User: How can an antibody grip a site that mixes greasy helical side chains, an exposed strand and scattered charges? The target is a DUF1801 domain-containing protein from Methanococcoides, possibly just one domain.

Target: MEDEKQNIFNGLRFILSSYVPPLSVKIDESRRYDIYGTKPVQIGRTKKKDMFFAFIIIQKYHVGFYFSPIYTHKDRFDDATEELLHLLKGKSCFHIKRFNAAVFEDIRQLMDKGIKIYEEEGWV

Starting Fv: VH: QVQLVQSGAEVKKPGASVKVSCKASGYTFTLYEDSWVRQAPGQGLEWMGVIITGFKARYAQKLQGRVTMTTDTSTSTAYMELRSLRSDDTAVYYCARLDPSGKVVWGQGTTVTVSS VL: DIQMTQSPSSLSASVGDRVTITCRASEDIYSVLSWYQQKPGKAPKLLIYAASKLQTGVPSRFSGSGSGTDFTLTISSLQPEDFATYYCQQISSYRTFGQGTKLEIK

Co-folded model of the target and the binder:
């Protein structure tokens, strides 16, 4: 259980880290990994130093993959597979319970699309 | 226990290229990260780049354009090629691997000497 | 690339001394910093990750602190096997080493 969650986490960390750069890492720990955009952001009247992109975290029963682009630009993700969407709990968190190459490839495709969205917005 | 074995020492002339290999035997992971780090005689560690299997390599800006890193998952072997060698490329070249087990393993180092 | 500057470049100390080595990043790296130990002819060994977290198997006399741009490695009571060169490395963007700090017997 914990060993498999650690293997899932480490695999996801490899995938996320392949997008650094243009993203930057704010947390890199054995159970949590956070990546952000690198450019200042204006959303309405709110200014931010940078925009959250994704993080992964080991939780009691799964590994959570929190992915901001599916929340901020949800219409861009209408082509997500039924299997991938089954993992999505709430607005932006995927619950991953098995070390699974097909799920990792789906997450890679999410990351590719997410980085393109952030580039278009000027957030990286 | 997994060990990374690097190719042997090389002596090169300025302007040539060198390709260092880094291999793990009996290795079953196909998703892993290989970093390359060099150390000139009497000097500190210099990060050269990183490659994650299935992704494009990332290089230190100083070396961009002169270095190519690749991986062959069928043999669990990473390669680093440095071109247009100069005397200040004389160094020990290390590979280091991180895999989903969370372990980091370093190779033994490969001495590359660039002299006319 | 983010530049990492270590201080001092070299240090002489005696067994039992408390030793402090610092590392400064050219820009905010949060806590995304590691400390390595290297002995002559050997590959580097990870001591501290995430600025302050001790790697498994590393003696508790080693500790790390700091965030943002300023970081410290402390050895609370120096042992004979601690004479080595120490490096910080940031991994927030690319992966940049400091220039190293050589710790020698006084």
């Amino acid at each position: 259980m914990e060993d498999e969650k650690q293997n899932i986490f480490n695999g996801l960390r490899f995938i996320l880290s392949s997008y650094v750069p243009p993203l930057s890492v704010k947390i890199d720990e054995s159970r949590r990994y956070d990546i952000y955009g690198t450019k200042p952001v204006q959303i309405g009247r709110t200014k931010k130093k940078d925009m959250f992109f994704a993080f992964i975290i080991i939780q009691k029963y799964h590994v959570g993959f929190y992915f901001s682009p599916i929340y901020t630009h949800k219409d861009r993700f209408d082509d997500a597979t039924e299997e991938l969407l089954h993992l999505l709990k709430g607005k932006s968190c995927f619950h991953i319970k098995r070390f699974n190459a097909a799920v990792f490839e789906d997450i890679r495709q999410l990351m590719d699309k997410g980085i393109k969205i952030y580039e278009e917005e000027g957030w990286v | 226990q997994v060990q990374l074995v690097q190719s042997g020492a090389e002596v090169k002339k300025p302007g040539a290229s060198v390709k260092v290999s880094c291999k793990a035997s009996g290795y079953t992971f196909t998703l892993y990260e290989d970093s390359w780090v060099r150390q000139a005689p009497g000097q500190g560690l210099e990060w050269m780049g990183v490659i994650i299997t299935g992704f494009k390599a990332r290089y230190a800006q100083k070396l961009q354009g002169r270095v190519t890193m690749t991986t062959d998952t069928s043999t669990s072997t990473a390669y680093m090629e440095l071109r247009s060698l100069r005397s200040d490329d004389t160094a020990v070249y290390y590979c280091a691997r991180l895999d989903p087990s969370g372990k980091v393993v370093w190779g033994q180092g490969t001495t590359v000497t660039v002299s006319s | 690339d983010i530049q990492m500057t270590q201080s001092p470049s070299s240090l002489s100390a005696s067994v039992g001394d408390r030793v402090t080595i610092t590392c400064r990043a050219s820009e905010d790296i949060y806590s995304v910093l590691s400390w390595y130990q290297q002995k002559p002819g050997k590959a580097p060994k990870l001591l501290i990750y995430a600025a302050s977290k001790l790697q498994t198997g590393v003696p508790s006399r080693f500790s790390g602190s700091g965030s943002g741009t300023d970081f410290t490695l402390t050895i609370s009571s120096l042992q004979p096997e601690d004479f080595a060169t120490y490096y910080c490395q940031q991994i927030s963007s690319y992966r940049t080493f400091g220039q190293g700090t050589k710790l020698e017997i006084k």

Model: It must cover nonpolar surface while finding partners for the polar groups it buries. All structures and outcomes here are model predictions, not measurements, and real binding may differ. Numbering is sequential along each chain; antibody residues are marked heavy or light, and unmarked residues are the target's. Each trial is compared with the template, the best design so far.

User: What does heavy p.Leu31Gly do in CDR-H1?

Model: Predicted binding is weaker. Heavy Leu31 lies against Gly11, Phe14 and Phe104, whereas glycine only grazes Phe14, and heavy Pro100 also loses Phe14. Having no side chain may leave the loop too flexible.

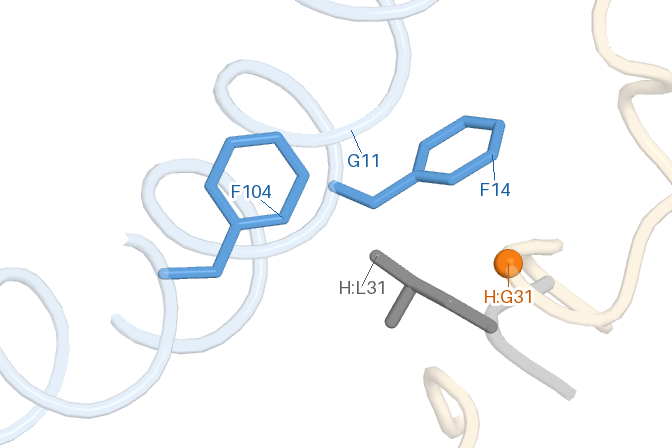
Heavy p.Leu31Gly beside Gly11, Phe14 and Phe104, with the old side chain gray, the new orange and target residues blue. Only one of the repeated predictions is pictured each time, with dashes for its possible hydrogen bonds; the description keeps to bonds found in a majority of the models.

User: And light p.Ile91Leu, in CDR-L3?

Model: It is superior by the score and becomes the template. Isoleucine brushes Arg13, Val25 and Asp28, and leucine only Val25, so the contacts don't explain the gain.

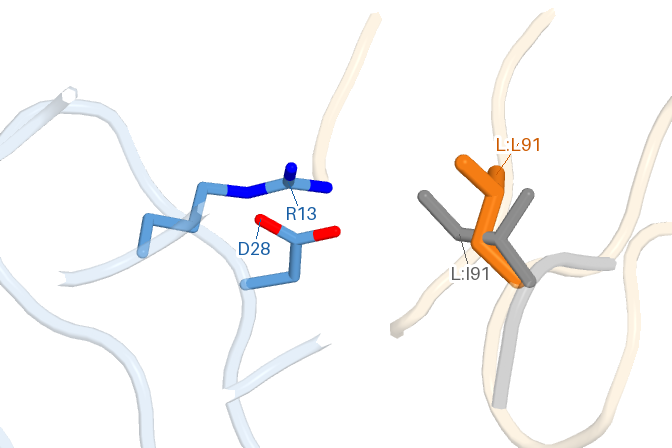
Light p.Ile91Leu with Arg13 and Asp28.

User: What about light p.Val32Ile/p.Ala50Tyr/p.Leu91Tyr/p.Tyr94Trp, across all three light CDRs?

Model: The set is predicted to bind far worse. Light Ile32 adds Ile27 to its Val25 and Lys26 contacts, light Tyr50 covers Ile27 through Glu29, light Tyr91 hydrogen-bonds to Asp28, and light Trp94 keeps Pro21. However, heavy Glu33 loses its salt bridge to Arg13. The added bulk may shift the fit, though no single substitution can be blamed.

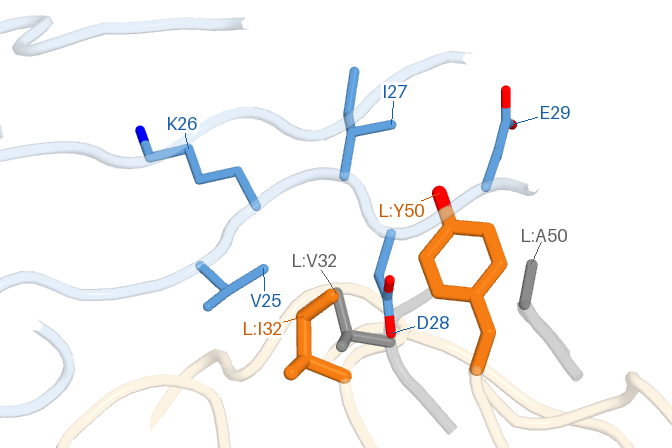
Light p.Val32Ile/p.Ala50Tyr with Val25 through Glu29.

User: How does light p.Ser93Thr fare in CDR-L3?

Model: The score is essentially unchanged, so the template stays. Serine skims Val20, while threonine hydrogen-bonds to the Leu23 backbone and rests on Ser24, with no evident net benefit.

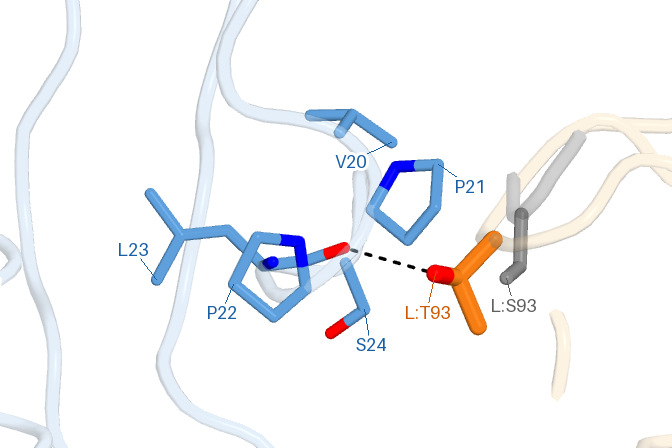
Light p.Ser93Thr with Val20 through Ser24.

User: And light p.Tyr30Asp, in CDR-L1?

Model: This is predicted to diminish binding greatly. Tyrosine lies along Lys26 and hydrogen-bonds to Lys49. Aspartate keeps the Lys26 contact and adds a salt bridge there, but loses Lys49. An exposed charge pair probably cannot replace the ring's breadth and reach.

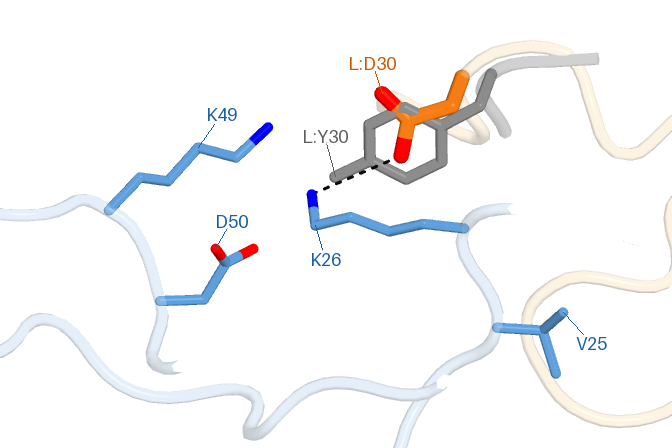
Light p.Tyr30Asp with Val25, Lys26, Lys49 and Asp50.

User: What follows from light p.Arg95Asn, in CDR-L3?

Model: It is inferior by the score. Arginine only grazes Ser17 in this template, and asparagine has no stable target contact. So small a change leaves the loss unexplained.

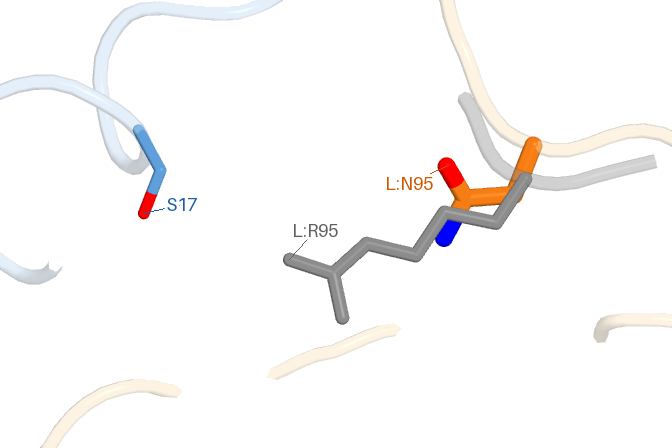
Light p.Arg95Asn with Ser17.

User: What of light p.Ser92Asp, in the same loop?

Model: Predicted binding is much weaker, and the model cannot place the antibody reliably. Light Ser92 hydrogen-bonds to the Val25 backbone, including a main-chain pairing. A negative charge may be hard to accommodate against that strand edge.

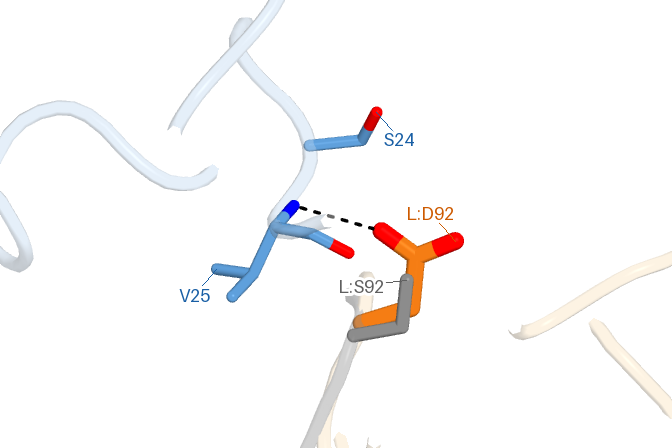
Light p.Ser92Asp with Ser24 and Val25.

User: How about heavy p.Leu31Arg?

Model: It scores about level with the template, which stays. Like glycine, arginine gives up leucine's contacts with Gly11 and Phe104 and only brushes Phe14. That packing therefore seems dispensable, and glycine's penalty may instead reflect flexibility.

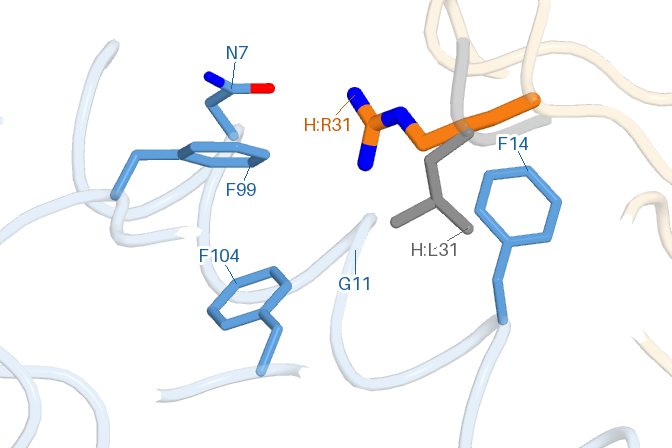
Heavy p.Leu31Arg with Asn7, Gly11, Phe14, Phe99 and Phe104.

User: And light p.Leu91Phe?

Model: The variant is predicted to bind worse. Leucine skims Val25 and the ring skims Val25 and Asp28, while heavy Gly54 loses its backbone hydrogen bond to Arg108. Bulk here may disturb how the whole antibody sits.

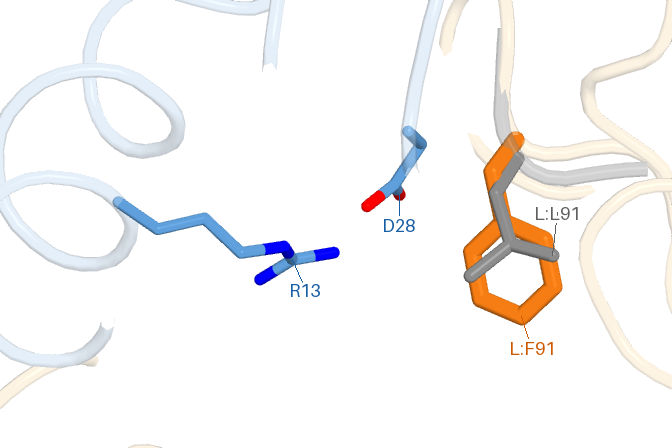
Light p.Leu91Phe with Arg13 and Asp28.

User: What happens with heavy p.Ile52Phe/p.Phe55Tyr plus light p.Tyr30Leu/p.Tyr49Glu?

Model: Together they are far inferior by the score, with no dependable binding arrangement. In the template's CDR-H2, heavy Ile52 covers Phe14, Ser17 and Ser18, and heavy Phe55 covers Ile15, Ser18, Tyr19 and Arg108. Light Tyr30 engages Lys26 and Lys49, while light Tyr49, in the framework, grazes Ser30. Crowding at the helix or losing the light Tyr30 ring could contribute, but the effects are inseparable.

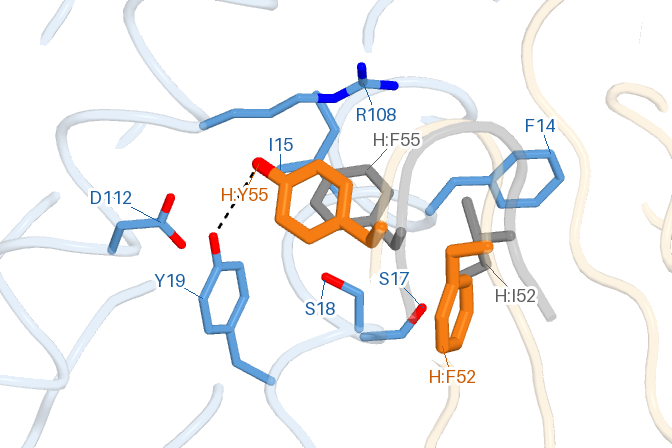
Heavy p.Ile52Phe/p.Phe55Tyr with Phe14, Ile15, Ser17, Ser18, Tyr19 and Arg108.

User: And heavy p.Glu33Ser/p.Leu98Glu with light p.Ser92Tyr/p.Ser93Thr?

Model: This combination is predicted to boost binding and becomes the template. The Arg13 salt bridge passes from heavy position 33 in CDR-H1 to heavy Glu98 in CDR-H3, and both positions still touch Phe14. Light Tyr92 keeps the main-chain bond to Val25, lies over Ser24 and Val25, and hydrogen-bonds to Ser24. Light Thr93 again bonds to the Leu23 backbone.

Elsewhere, heavy Trp47 gains Pro21 and heavy Phe55 gains Phe104, while heavy Leu31 loses Gly11 and heavy Pro100 loses Phe14. The threonine made no difference alone, and the credit belongs to the set.

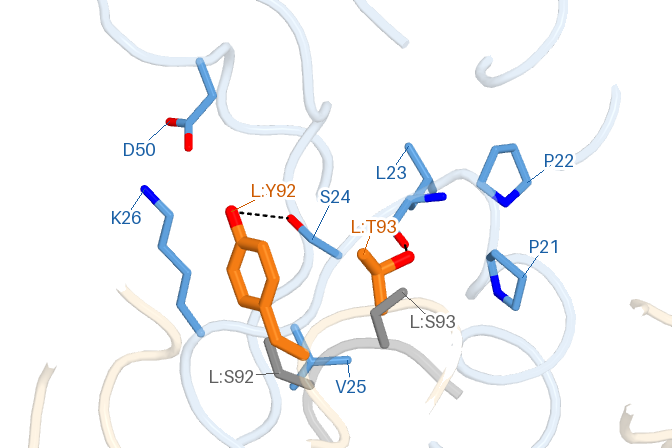
Light p.Ser92Tyr/p.Ser93Thr with Pro21 through Lys26 and Asp50.

User: What does light p.Asp28Gln do in CDR-L1?

Model: Predicted binding hardly moves, and the template is kept. Aspartate only brushes Lys49 in this model and glutamine finds no lasting partner, suggesting that this charge matters little.

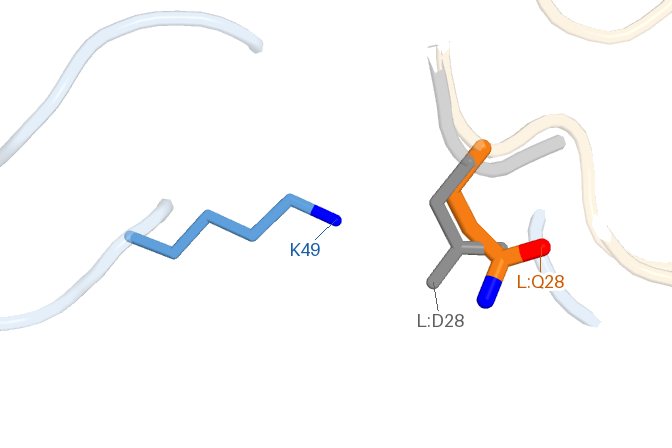
Light p.Asp28Gln with Lys49.

User: What about light p.Tyr30Ala/p.Lys53Tyr/p.Leu91Phe/p.Thr93Val?

Model: These are predicted to diminish binding sharply, leaving the antibody's placement uncertain. Alanine removes the ring that contacts and hydrogen-bonds to Lys26, and valine lacks threonine's hydroxyl at the Leu23 backbone. Light Lys53, in CDR-L2, and light Leu91 only graze Glu29 and Val25, respectively. The phenylalanine was unfavorable alone in an earlier template, but each share here is unknown.

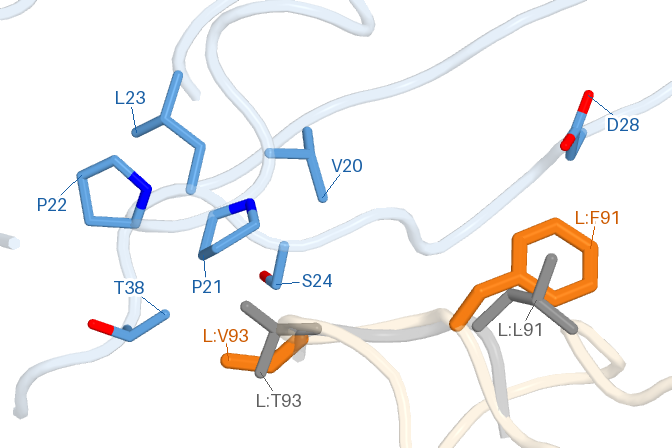
Light p.Leu91Phe/p.Thr93Val overlaid on the template's pose, with Val20 through Ser24, Asp28 and Thr38.

User: And heavy p.Ile52Asn, in CDR-H2?

Model: Predicted binding is stronger, making this the template. Asparagine retains isoleucine's contacts with Phe14 and Ser18 and adds hydrogen bonds to Ser17, Ser18 and the Phe14 backbone. A small amide, able to donate and accept, plausibly suits this polar part of the helix.

Nearby, heavy Phe55 trades Phe104 for Phe14, which heavy Ser33 releases. Heavy Arg58 swaps a bond to the Pro21 backbone for one to the Ser17 backbone and settles against Ser18.

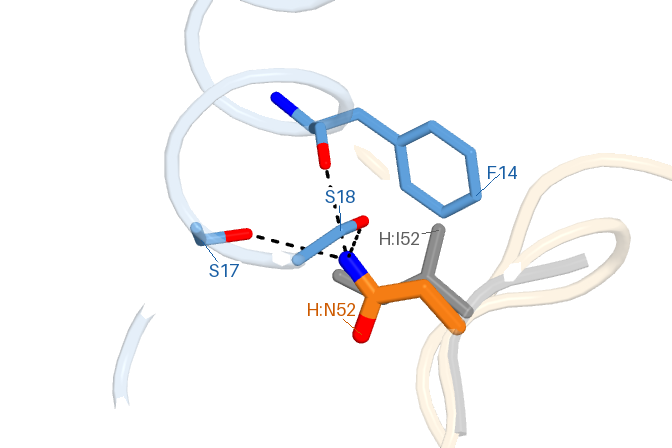
Heavy p.Ile52Asn with Phe14, Ser17 and Ser18.

User: How does heavy p.Pro100Phe fare in CDR-H3?

Model: It roughly ties by the score and is not adopted. Proline skims Asn10, while phenylalanine lies across Asn7, Asn10 and Gly11. Covering this largely polar patch with a ring apparently earns little.

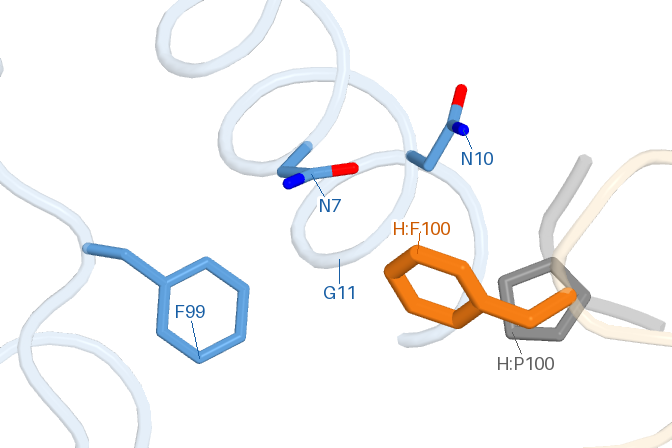
Heavy p.Pro100Phe with Asn7, Asn10, Gly11 and Phe99.

User: And light p.Tyr94Leu, in CDR-L3?

Model: It is predicted to bind worse. Both side chains rest on Pro21, but with leucine, heavy Trp47 loses Pro21, and the bonds from heavy Arg58 to the Ser18 backbone and light Thr93 to the Leu23 backbone disappear. Heavy Pro100 gains a backbone bond to Asn10. The aromatic ring may organize the contacts around Pro21.

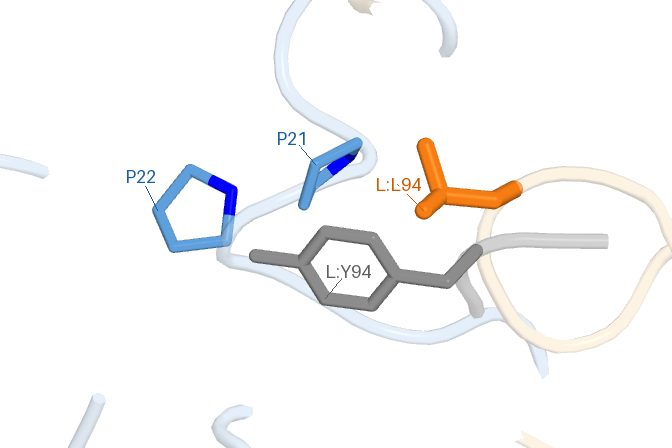
Light p.Tyr94Leu with Pro21 and Pro22.

User: Which design is best overall?

Model: The one carrying heavy p.Glu33Ser/p.Ile52Asn/p.Leu98Glu and light p.Ile91Leu/p.Ser92Tyr/p.Ser93Thr. It is predicted to bind far better than the start, with a confidently modelled interface.

Final Fv: VH: QVQLVQSGAEVKKPGASVKVSCKASGYTFTLYSDSWVRQAPGQGLEWMGVINTGFKARYAQKLQGRVTMTTDTSTSTAYMELRSLRSDDTAVYYCAREDPSGKVVWGQGTTVTVSS VL: DIQMTQSPSSLSASVGDRVTITCRASEDIYSVLSWYQQKPGKAPKLLIYAASKLQTGVPSRFSGSGSGTDFTLTISSLQPEDFATYYCQQLYTYRTFGQGTKLEIK

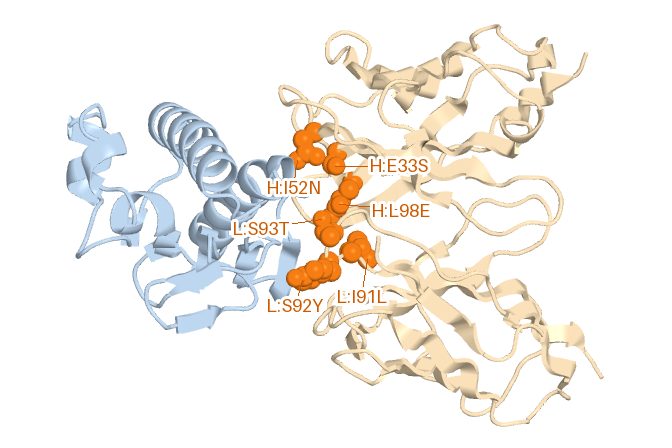
The whole final complex, target pale blue and antibody pale orange, with side chains that differ from the start as orange spheres.

User: What does this target want from a binder?

Model: On the helical face, the predictions favor a small amide at heavy 52 for Ser17 and Ser18, and an acid reaching Arg13, here heavy Glu98. The best design also keeps heavy Phe55 over the nonpolar patch and heavy Arg58 bonding to the target's backbone, though neither is tested alone.

Along the loop and strand, they favor aromatic rings at light 94 against Pro21 and light 30 along Lys26, with leucine at light 91. Light Tyr92 pairs with the Val25 backbone and light Thr93 bonds to Leu23, both adopted as part of a set.

They disfavor aspartate at light 30 or 92, phenylalanine at light 91, asparagine at light 95 and glycine at heavy 31. Extra contacts alone do not ensure stronger predicted binding.